Scientist: This site on a bacterial acyl-CoA thioester hydrolase puts a strand's polar backbone beside greasy and charged side chains, and a binder has to suit them all.

The target sequence is: MAFKLFSYPLVIKETYLDTFGHVNNAAYLTILEEARWDLITQNGYGLTKIQETGLGPTILEIKLSFLKELCLREKAVIETQMISYEKKIGKLSQKIVRGSDICCVAELVIGLFNMHERKLVMPTPEWLYAVGIAFSQ

The starting minibinder, of 79 residues, is: NLMATRNRSYNGYSIRMDIRLRRREDGDEEIDEYVFTIRQTGPEITVKLILPAPVSFGMTEADAFDAARTLIDQLDRLQ

Predicted structure:
Amino acid sequence: MAFKLFSYPLVIKETYLDTFGHVNNAAYLTILEEARWDLITQNGYGLTKIQETGLGPTILEIKLSFLKELCLREKAVIETQMISYEKKIGKLSQKIVRGSDICCVAELVIGLFNMHERKLVMPTPEWLYAVGIAFSQ
Amino acid sequence: NLMATRNRSYNGYSIRMDIRLRRREDGDEEIDEYVFTIRQTGPEITVKLILPAPVSFGMTEADAFDAARTLIDQLDRLQ
């Protein structure tokens, strides 16, 4: 099983800042979510696909570590990569990187949710592809 | 360990925030970690948000709750 690394470029904008000129802590969750939506959408699992199948992503746990401050107009990259996917449970890592600095790390526990049955389900081949999992031949 | 707990409701979710405190070298206490347990009313769905030690950037309890509410908004978008 191989896990593809995805990169999402980011520039720190005024709308992310609190009244002290620092990135609002909640904005990190918004930025990280944007990177995840971009990832699955470019791989064919966007909102339309979720609506058609009734199978969409869910979050079971996020651990969000703030390591270094990000400042206005800094250029960063959000790196997203699955760590593992065993049965119904996927583990995913996101990092916000500025040059050689790791500024923020998110460790997520995720799954594929059947919205009609209100249950976690086994990942489909389409979902595995969408999150960057490839099987070796 | 020093622990405090806060409870709030938001958009039909219950939010439990567990706060771990630690003593600084000058003797004052500071917030070391926030752990949220988020549950939707009705069919129980539990989501955990962890803001681990040390809590950086001078995050207040209000800031931490903003993060929890932001996560809830993301979860709610697919319902």
């Amino acid at each position: 099983m191989a896990f593809k690394l995805f990169s999402y470029p980011l520039v720190i904008k005024e709308t992310y800042l609190d009244t002290f000129g620092h990135v609002n802590n909640a904005a990190y969750l918004t930025i990280l979510e944007e990177a995840r939506w971009d990832l699955i959408t470019q791989n064919g699992y966007g909102l339309t696909k979720i609506q058609e199948t009734g199978l969409g992503p869910t979050i079971l746990e996020i651990k969000l570590s703030f390591l270094k401050e990000l400042c206005l107009r800094e250029k960063a990259v959000i790196e997203t990569q699955m760590i593992s996917y065993e049965k119904k449970i996927g583990k995913l890592s996101q990092k916000i990187v500025r040059g050689s600095d790791i500024c923020c790390v998110a460790e997520l526990v995720i799954g594929l949710f059947n919205m009609h049955e209100r249950k976690l389900v086994m990942p489909t081949p389409e979902w595995l592809y969408a999150v960057g999992i490839a099987f070796s031949q | 360990n020093l622990m405090a707990t806060r409870n709030r409701s938001y958009n039909g979710y219950s939010i439990r925030m567990d706060i771990r405190l630690r003593r600084r070298e000058d003797g004052d206490e500071e917030i070391d970690e926030y752990v949220f347990t988020i549950r939707q009313t009705g069919p129980e769905i539990t989501v955990k948000l962890i803001l681990p030690a040390p809590v950086s950037f001078g995050m207040t309890e209000a800031d931490a709750f903003d993060a929890a509410r932001t996560l809830i908004d993301q979860l709610d978008r697919l319902q």

Colleague: Every structure and outcome here is predicted rather than measured. Initially, the binder's fourth strand pairs with the target's backbone at L60, I62 and L64, while its helix lies against target L29, E33 and W37.

Scientist: Does T70->Y, in that helix, reduce the binder's hold?

Colleague: Yes, the predicted hold is greatly reduced. Threonine rests against target L29, whereas the tyrosine variant has no reliable placement. The ring may be too bulky there.

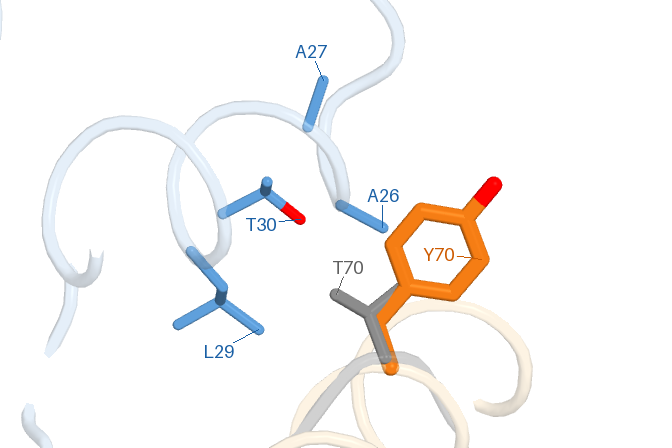
T70->Y near target A26, A27, L29 and T30, with the old side chain gray, the new one orange and target residues blue. Throughout, dashed lines are the polar contacts of just the one model drawn; the text counts only contacts that most of the models share.

Scientist: Assume I15->L is introduced in the second strand. Is binding predicted to drop?

Colleague: No, it's predicted to rise. Neither side chain keeps contact with the target, so contacts don't explain the gain. This variant becomes the parent sequence, the basis for further edits and comparisons.

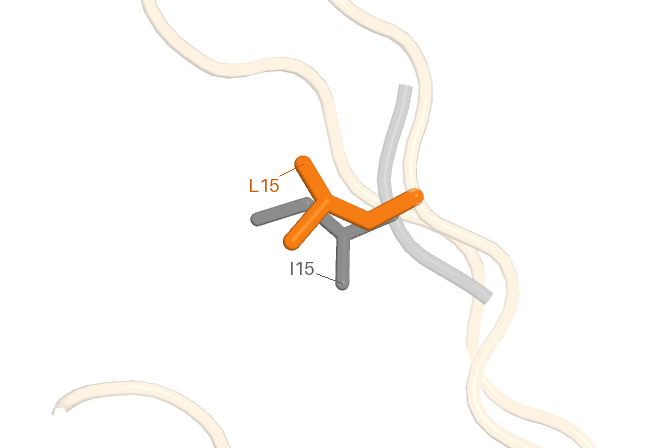
I15->L, with no target residue close enough to draw.

Scientist: Do L2->S, P52->V and L75->K bring stronger binding than the parent sequence?

Colleague: Yes, stronger binding is predicted, and all three carry forward. In the fourth strand, proline leans on target K63 and S65. Valine, which has the backbone NH that proline lacks, still touches S65 and adds backbone hydrogen bonds to target L64 and F66. Binder A53 gains contact with F66, though binder I50 leaves target E61.

In the helix, lysine hydrogen-bonds to target T58, which leucine only grazes. Position 2 makes no lasting contact. Longer strand pairing plausibly helps, but no edit is isolated.

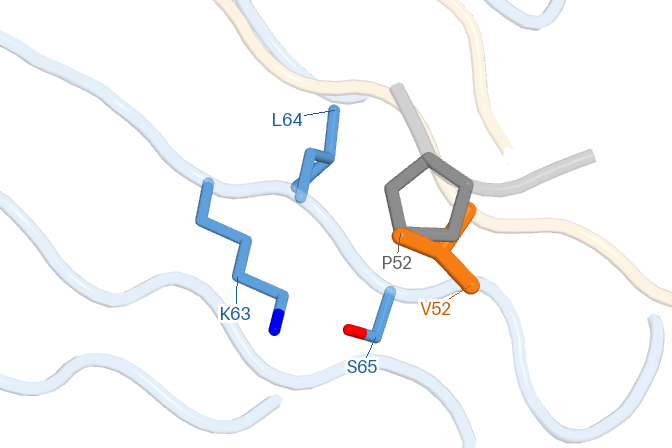
P52->V beside target K63, L64 and S65.

Scientist: Do L51->T, V52->R and T70->Y loosen the hold?

Colleague: Yes, the modelled hold is far weaker. In the parent sequence these positions meet target L64, S65, F66 and L29, but this variant cannot be placed with confidence. T70->Y is harmful alone, so the strand edits can't be judged separately.

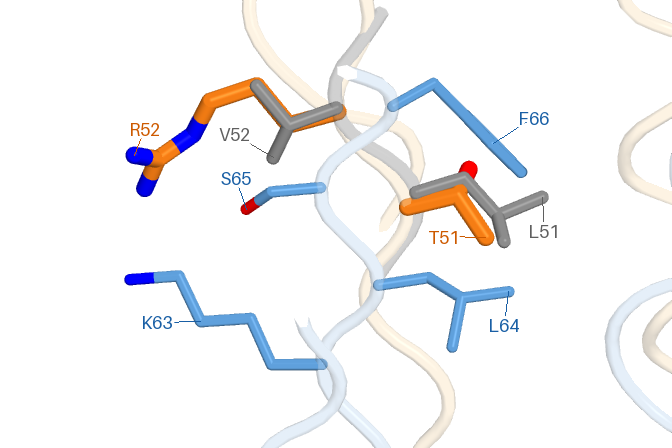
V52->R and L51->T beside target K63, L64, S65 and F66.

Scientist: Suppose I50->R goes into the fourth strand. Should binding drop?

Colleague: Yes, it's predicted to drop. Both residues pair with the backbone of target I62 and L64 and touch target K63. Arginine may suffer from bringing positive charge beside that lysine, or from losing isoleucine's strand-favoring branched shape.

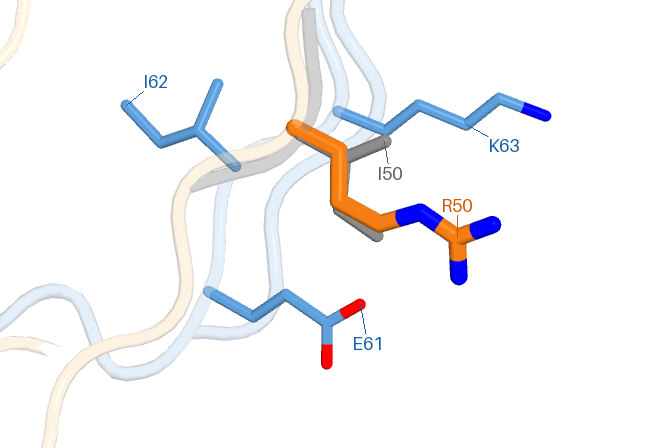
I50->R beside target E61, I62 and K63.

Scientist: Do E44->Y, K48->R and L49->M strengthen binding?

Colleague: No, predicted binding about matches the parent sequence, which stays. Loop position 44 loses its salt bridge to target R118, while arginine keeps lysine's backbone pairing and adds a bridge to target E61. Methionine touches target I62 as leucine does. The loss and gain may cancel.

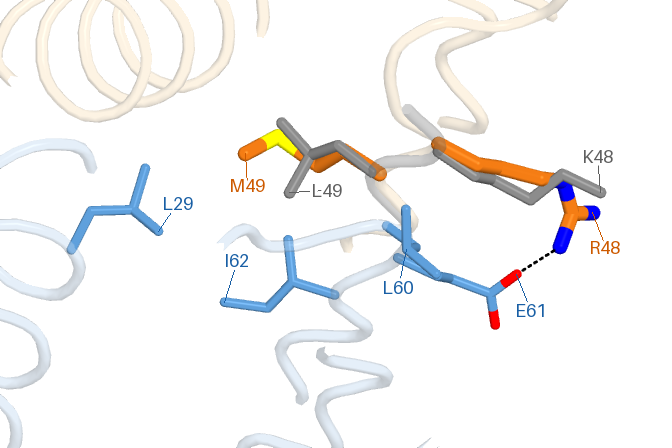
K48->R and L49->M near target L29, L60, E61 and I62.

Scientist: Does P54->I, further along the fourth strand, reduce the hold?

Colleague: Yes, the predicted hold falls sharply. Proline only brushes target F66. Isoleucine touches target K63 and bonds to the backbone of L64 and F66, formerly the partners of binder V52. The binder shifts, and its K48 loses target L60, E61 and I62, suggesting that the strand slips out of register.

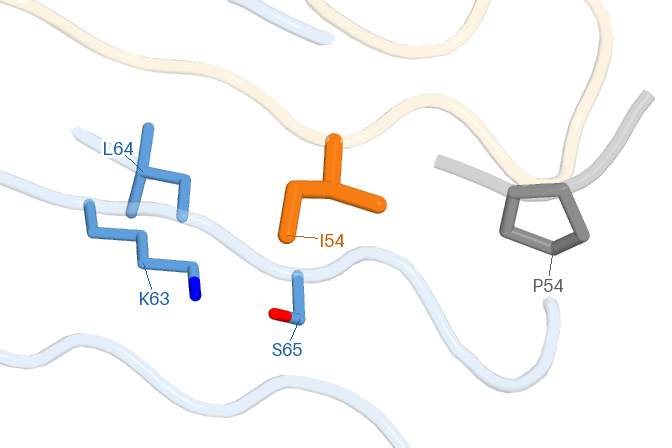
P54->I near target K63, L64 and S65, with the old binder laid onto the new pose.

Scientist: Assume P54->E instead. Is binding predicted to fall?

Colleague: Yes, it's predicted to fall steeply. Glutamate goes beyond proline's light touch, bonding to target F66's backbone and contacting L67. Binder V52 gains target K63, while binder A53 loses F66. Proline's rigid ring may shape this stretch in a way that matters more than added contacts.

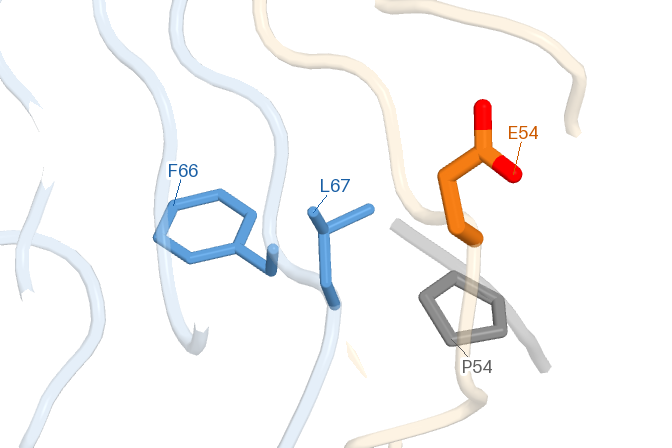
P54->E beside target F66 and L67.

Scientist: Do I50->T, P54->R and F57->R bring about stronger binding?

Colleague: No, computed binding weakens greatly. Binder positions 48 and 50 lose their backbone pairing, and arginine 54 sits near the like charge of target K63. Loop position 57 gives up its contacts with target F66 through E69. Any of these edits could contribute.

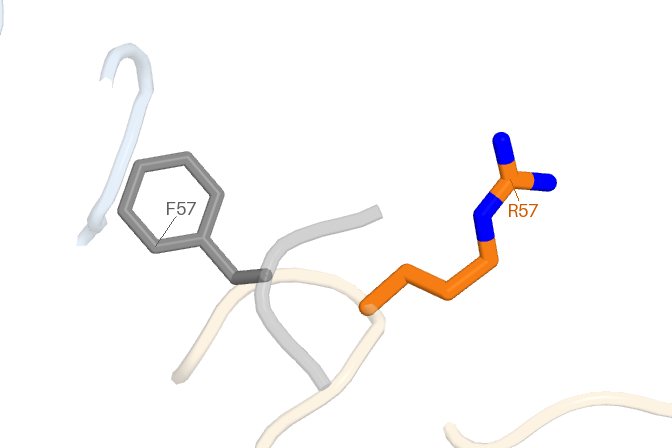
F57->R, with the old binder laid onto the new pose and no target residue close enough to draw.

Scientist: Do P54->Y, D66->W and L71->Y weaken the grip?

Colleague: Yes, the expected grip is much weaker. The original residues skim target F66, skim A26 and press on I62, respectively, while the variant has no dependable bound arrangement. Three large rings may crowd the interface, though losing the proline might suffice.

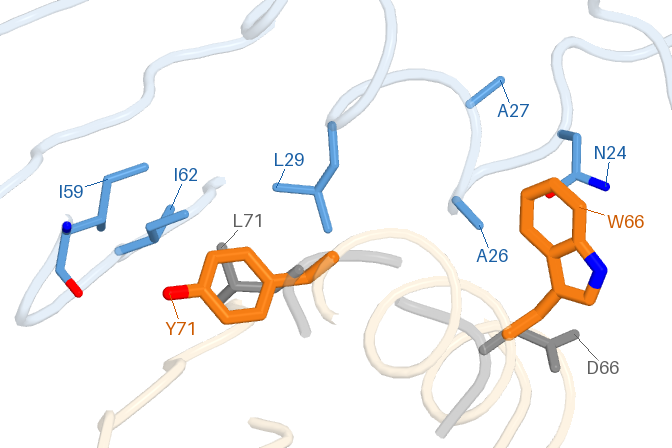
L71->Y and D66->W near target A26, L29, I59 and I62.

Scientist: With I50->W in place, is binding expected to drop?

Colleague: Yes, a drop is predicted. Tryptophan keeps the backbone bonds and the contact with target K63, and even reaches target E61. Since uncharged tryptophan and charged arginine both do worse, a compact, branched shape may be what suits this position.

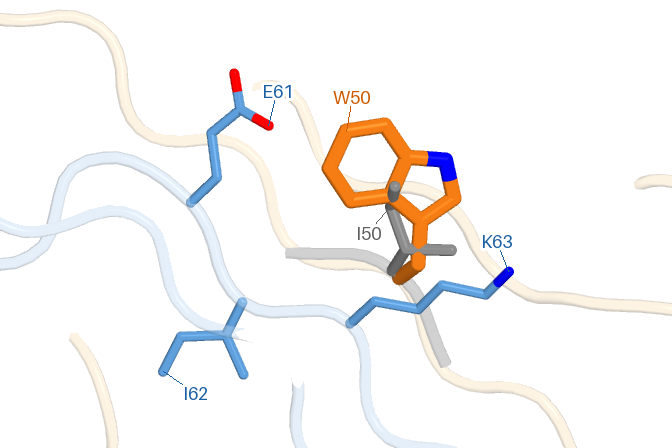
I50->W beside target E61, I62 and K63.

Scientist: Does Q40->L, in the third strand, improve on the parent sequence?

Colleague: Yes, stronger binding is predicted, and the edit is kept. Neither residue has a steady target contact. Elsewhere, binder K48 gains a salt bridge to target E61 and binder E44 settles against target R118, although binder R22 nears the like charge of target K63. The benefit is presumably indirect.

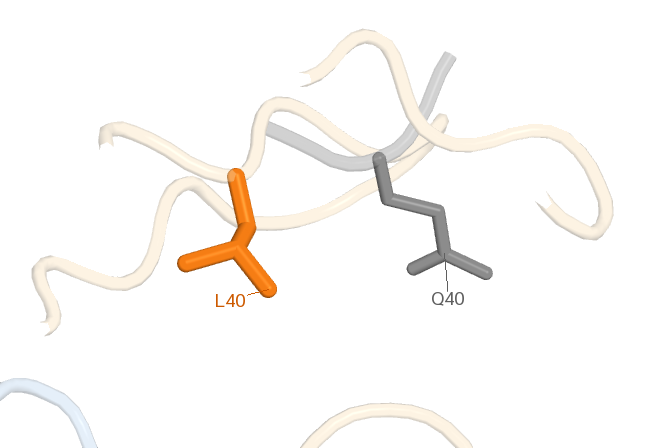
Q40->L, with the old binder laid onto the new pose and no target residue near enough to show.

Scientist: Does E44->D reduce the hold?

Colleague: No, the predicted hold is essentially unaffected, and the parent sequence stays. Both acids touch target R118 and form a salt bridge with it, so the shorter reach seems adequate.

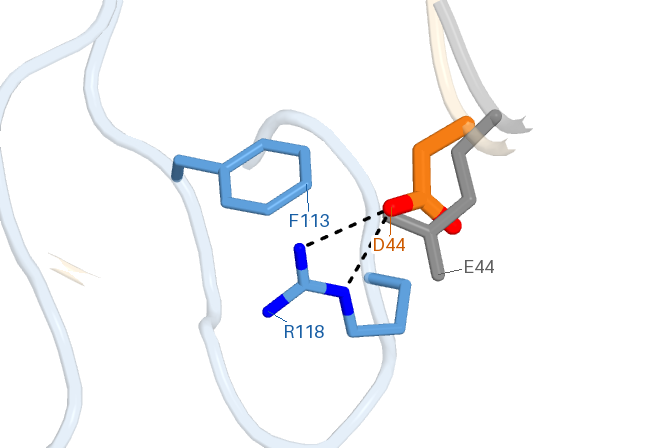
E44->D near target F113 and R118.

Scientist: Assume K48->G, I50->L and R77->Y are introduced. Does binding drop?

Colleague: No, it's predicted to stay about level, so they aren't kept. Both strand positions retain their backbone bonds, but the salt bridges to target E61 and E33 go. Tyrosine instead meets the target's W37 and I50 and hydrogen-bonds to its P57 backbone. Among other shifts, binder L78 gains target F113 and M115, while binder L49 loses target I62. New packing may offset the losses.

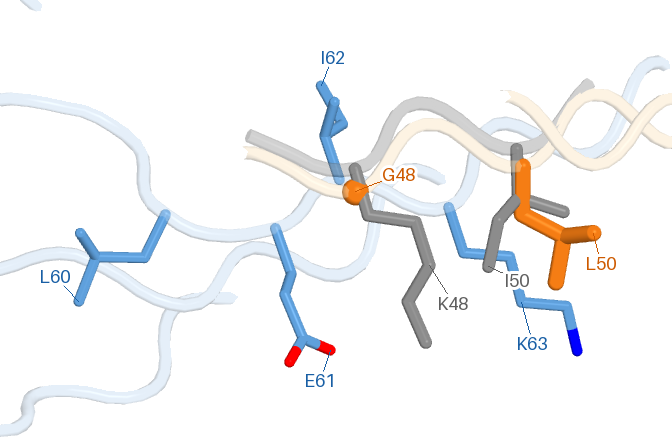
I50->L and K48->G beside target L60, E61, I62 and K63.

Scientist: Does Q79->D, at the binder's tail, give stronger binding?

Colleague: No, modelled binding roughly matches the parent sequence, which is retained. A hydrogen bond to target R118 becomes a salt bridge, perhaps worth little at a mobile chain end.

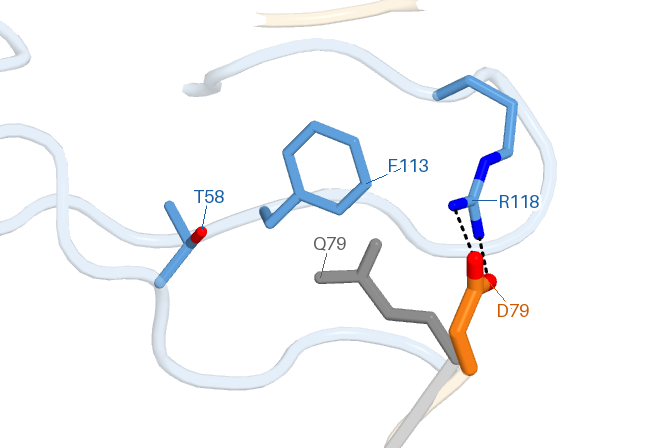
Q79->D near target T58, F113 and R118.

Scientist: Do L51->K, L71->F and L78->Y lessen the hold?

Colleague: Yes, the predicted hold is far weaker. Leucine 51 nestles against target L64 and F66, whereas lysine hardly reaches L64. Phenylalanine firms up light contacts with target I59 and I62. Tyrosine keeps target W37 and P57, adding M115 and a hydrogen bond, but binder K75 and Q79 lose hydrogen bonds to target I59 and R118. Charge in a greasy patch is a plausible cause, as is extra bulk on the helix.

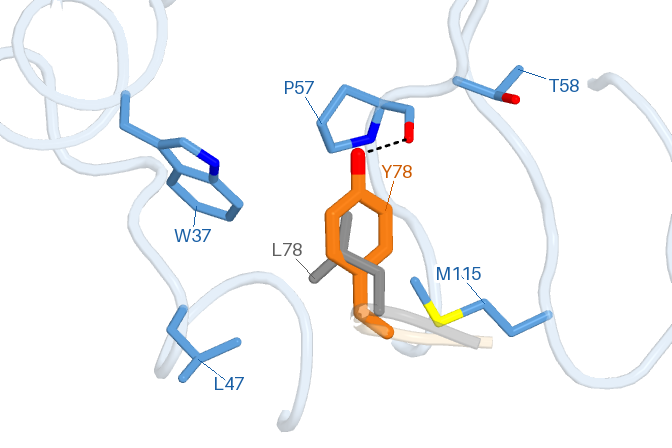
L78->Y among target W37, L47, P57, T58 and M115.

Scientist: Which design comes out best overall?

Colleague: The one carrying L2->S, I15->L, Q40->L, P52->V and L75->K. It is predicted to bind far better than the start, with a confidently modelled interface.

Its sequence is: NSMATRNRSYNGYSLRMDIRLRRREDGDEEIDEYVFTIRLTGPEITVKLILVAPVSFGMTEADAFDAARTLIDQKDRLQ

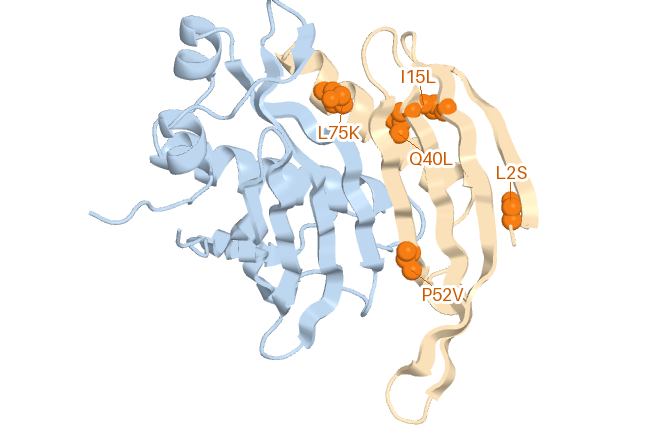
The final complex, with the target pale blue, the binder pale orange and side chains that differ from the start as orange spheres.

Scientist: What does this target want from a binder?

Colleague: The predictions favor a strand whose positions 48, 50 and 52 pair with the target backbone from L60 to F66, with compact, branched side chains at 50 and 52 and proline at 54. Hydrophobic binder residues L51, F57 and M59 gather around target F66. On the helix, the favored design has small T70 against target L29, polar Q74 and K75 at target E33 and T58, and greasy L78 on target W37 and P57. Leucines at binder 15 and 40 appear to help without steady contact.

Salt bridges look negotiable, and extra contacts alone promise little. The predictions argue against replacing the binder's P54, or putting tyrosine at 70 or large side chains at 50. Less certainly, since those edits come in groups, they disfavor polar or charged residues at 51 and 57.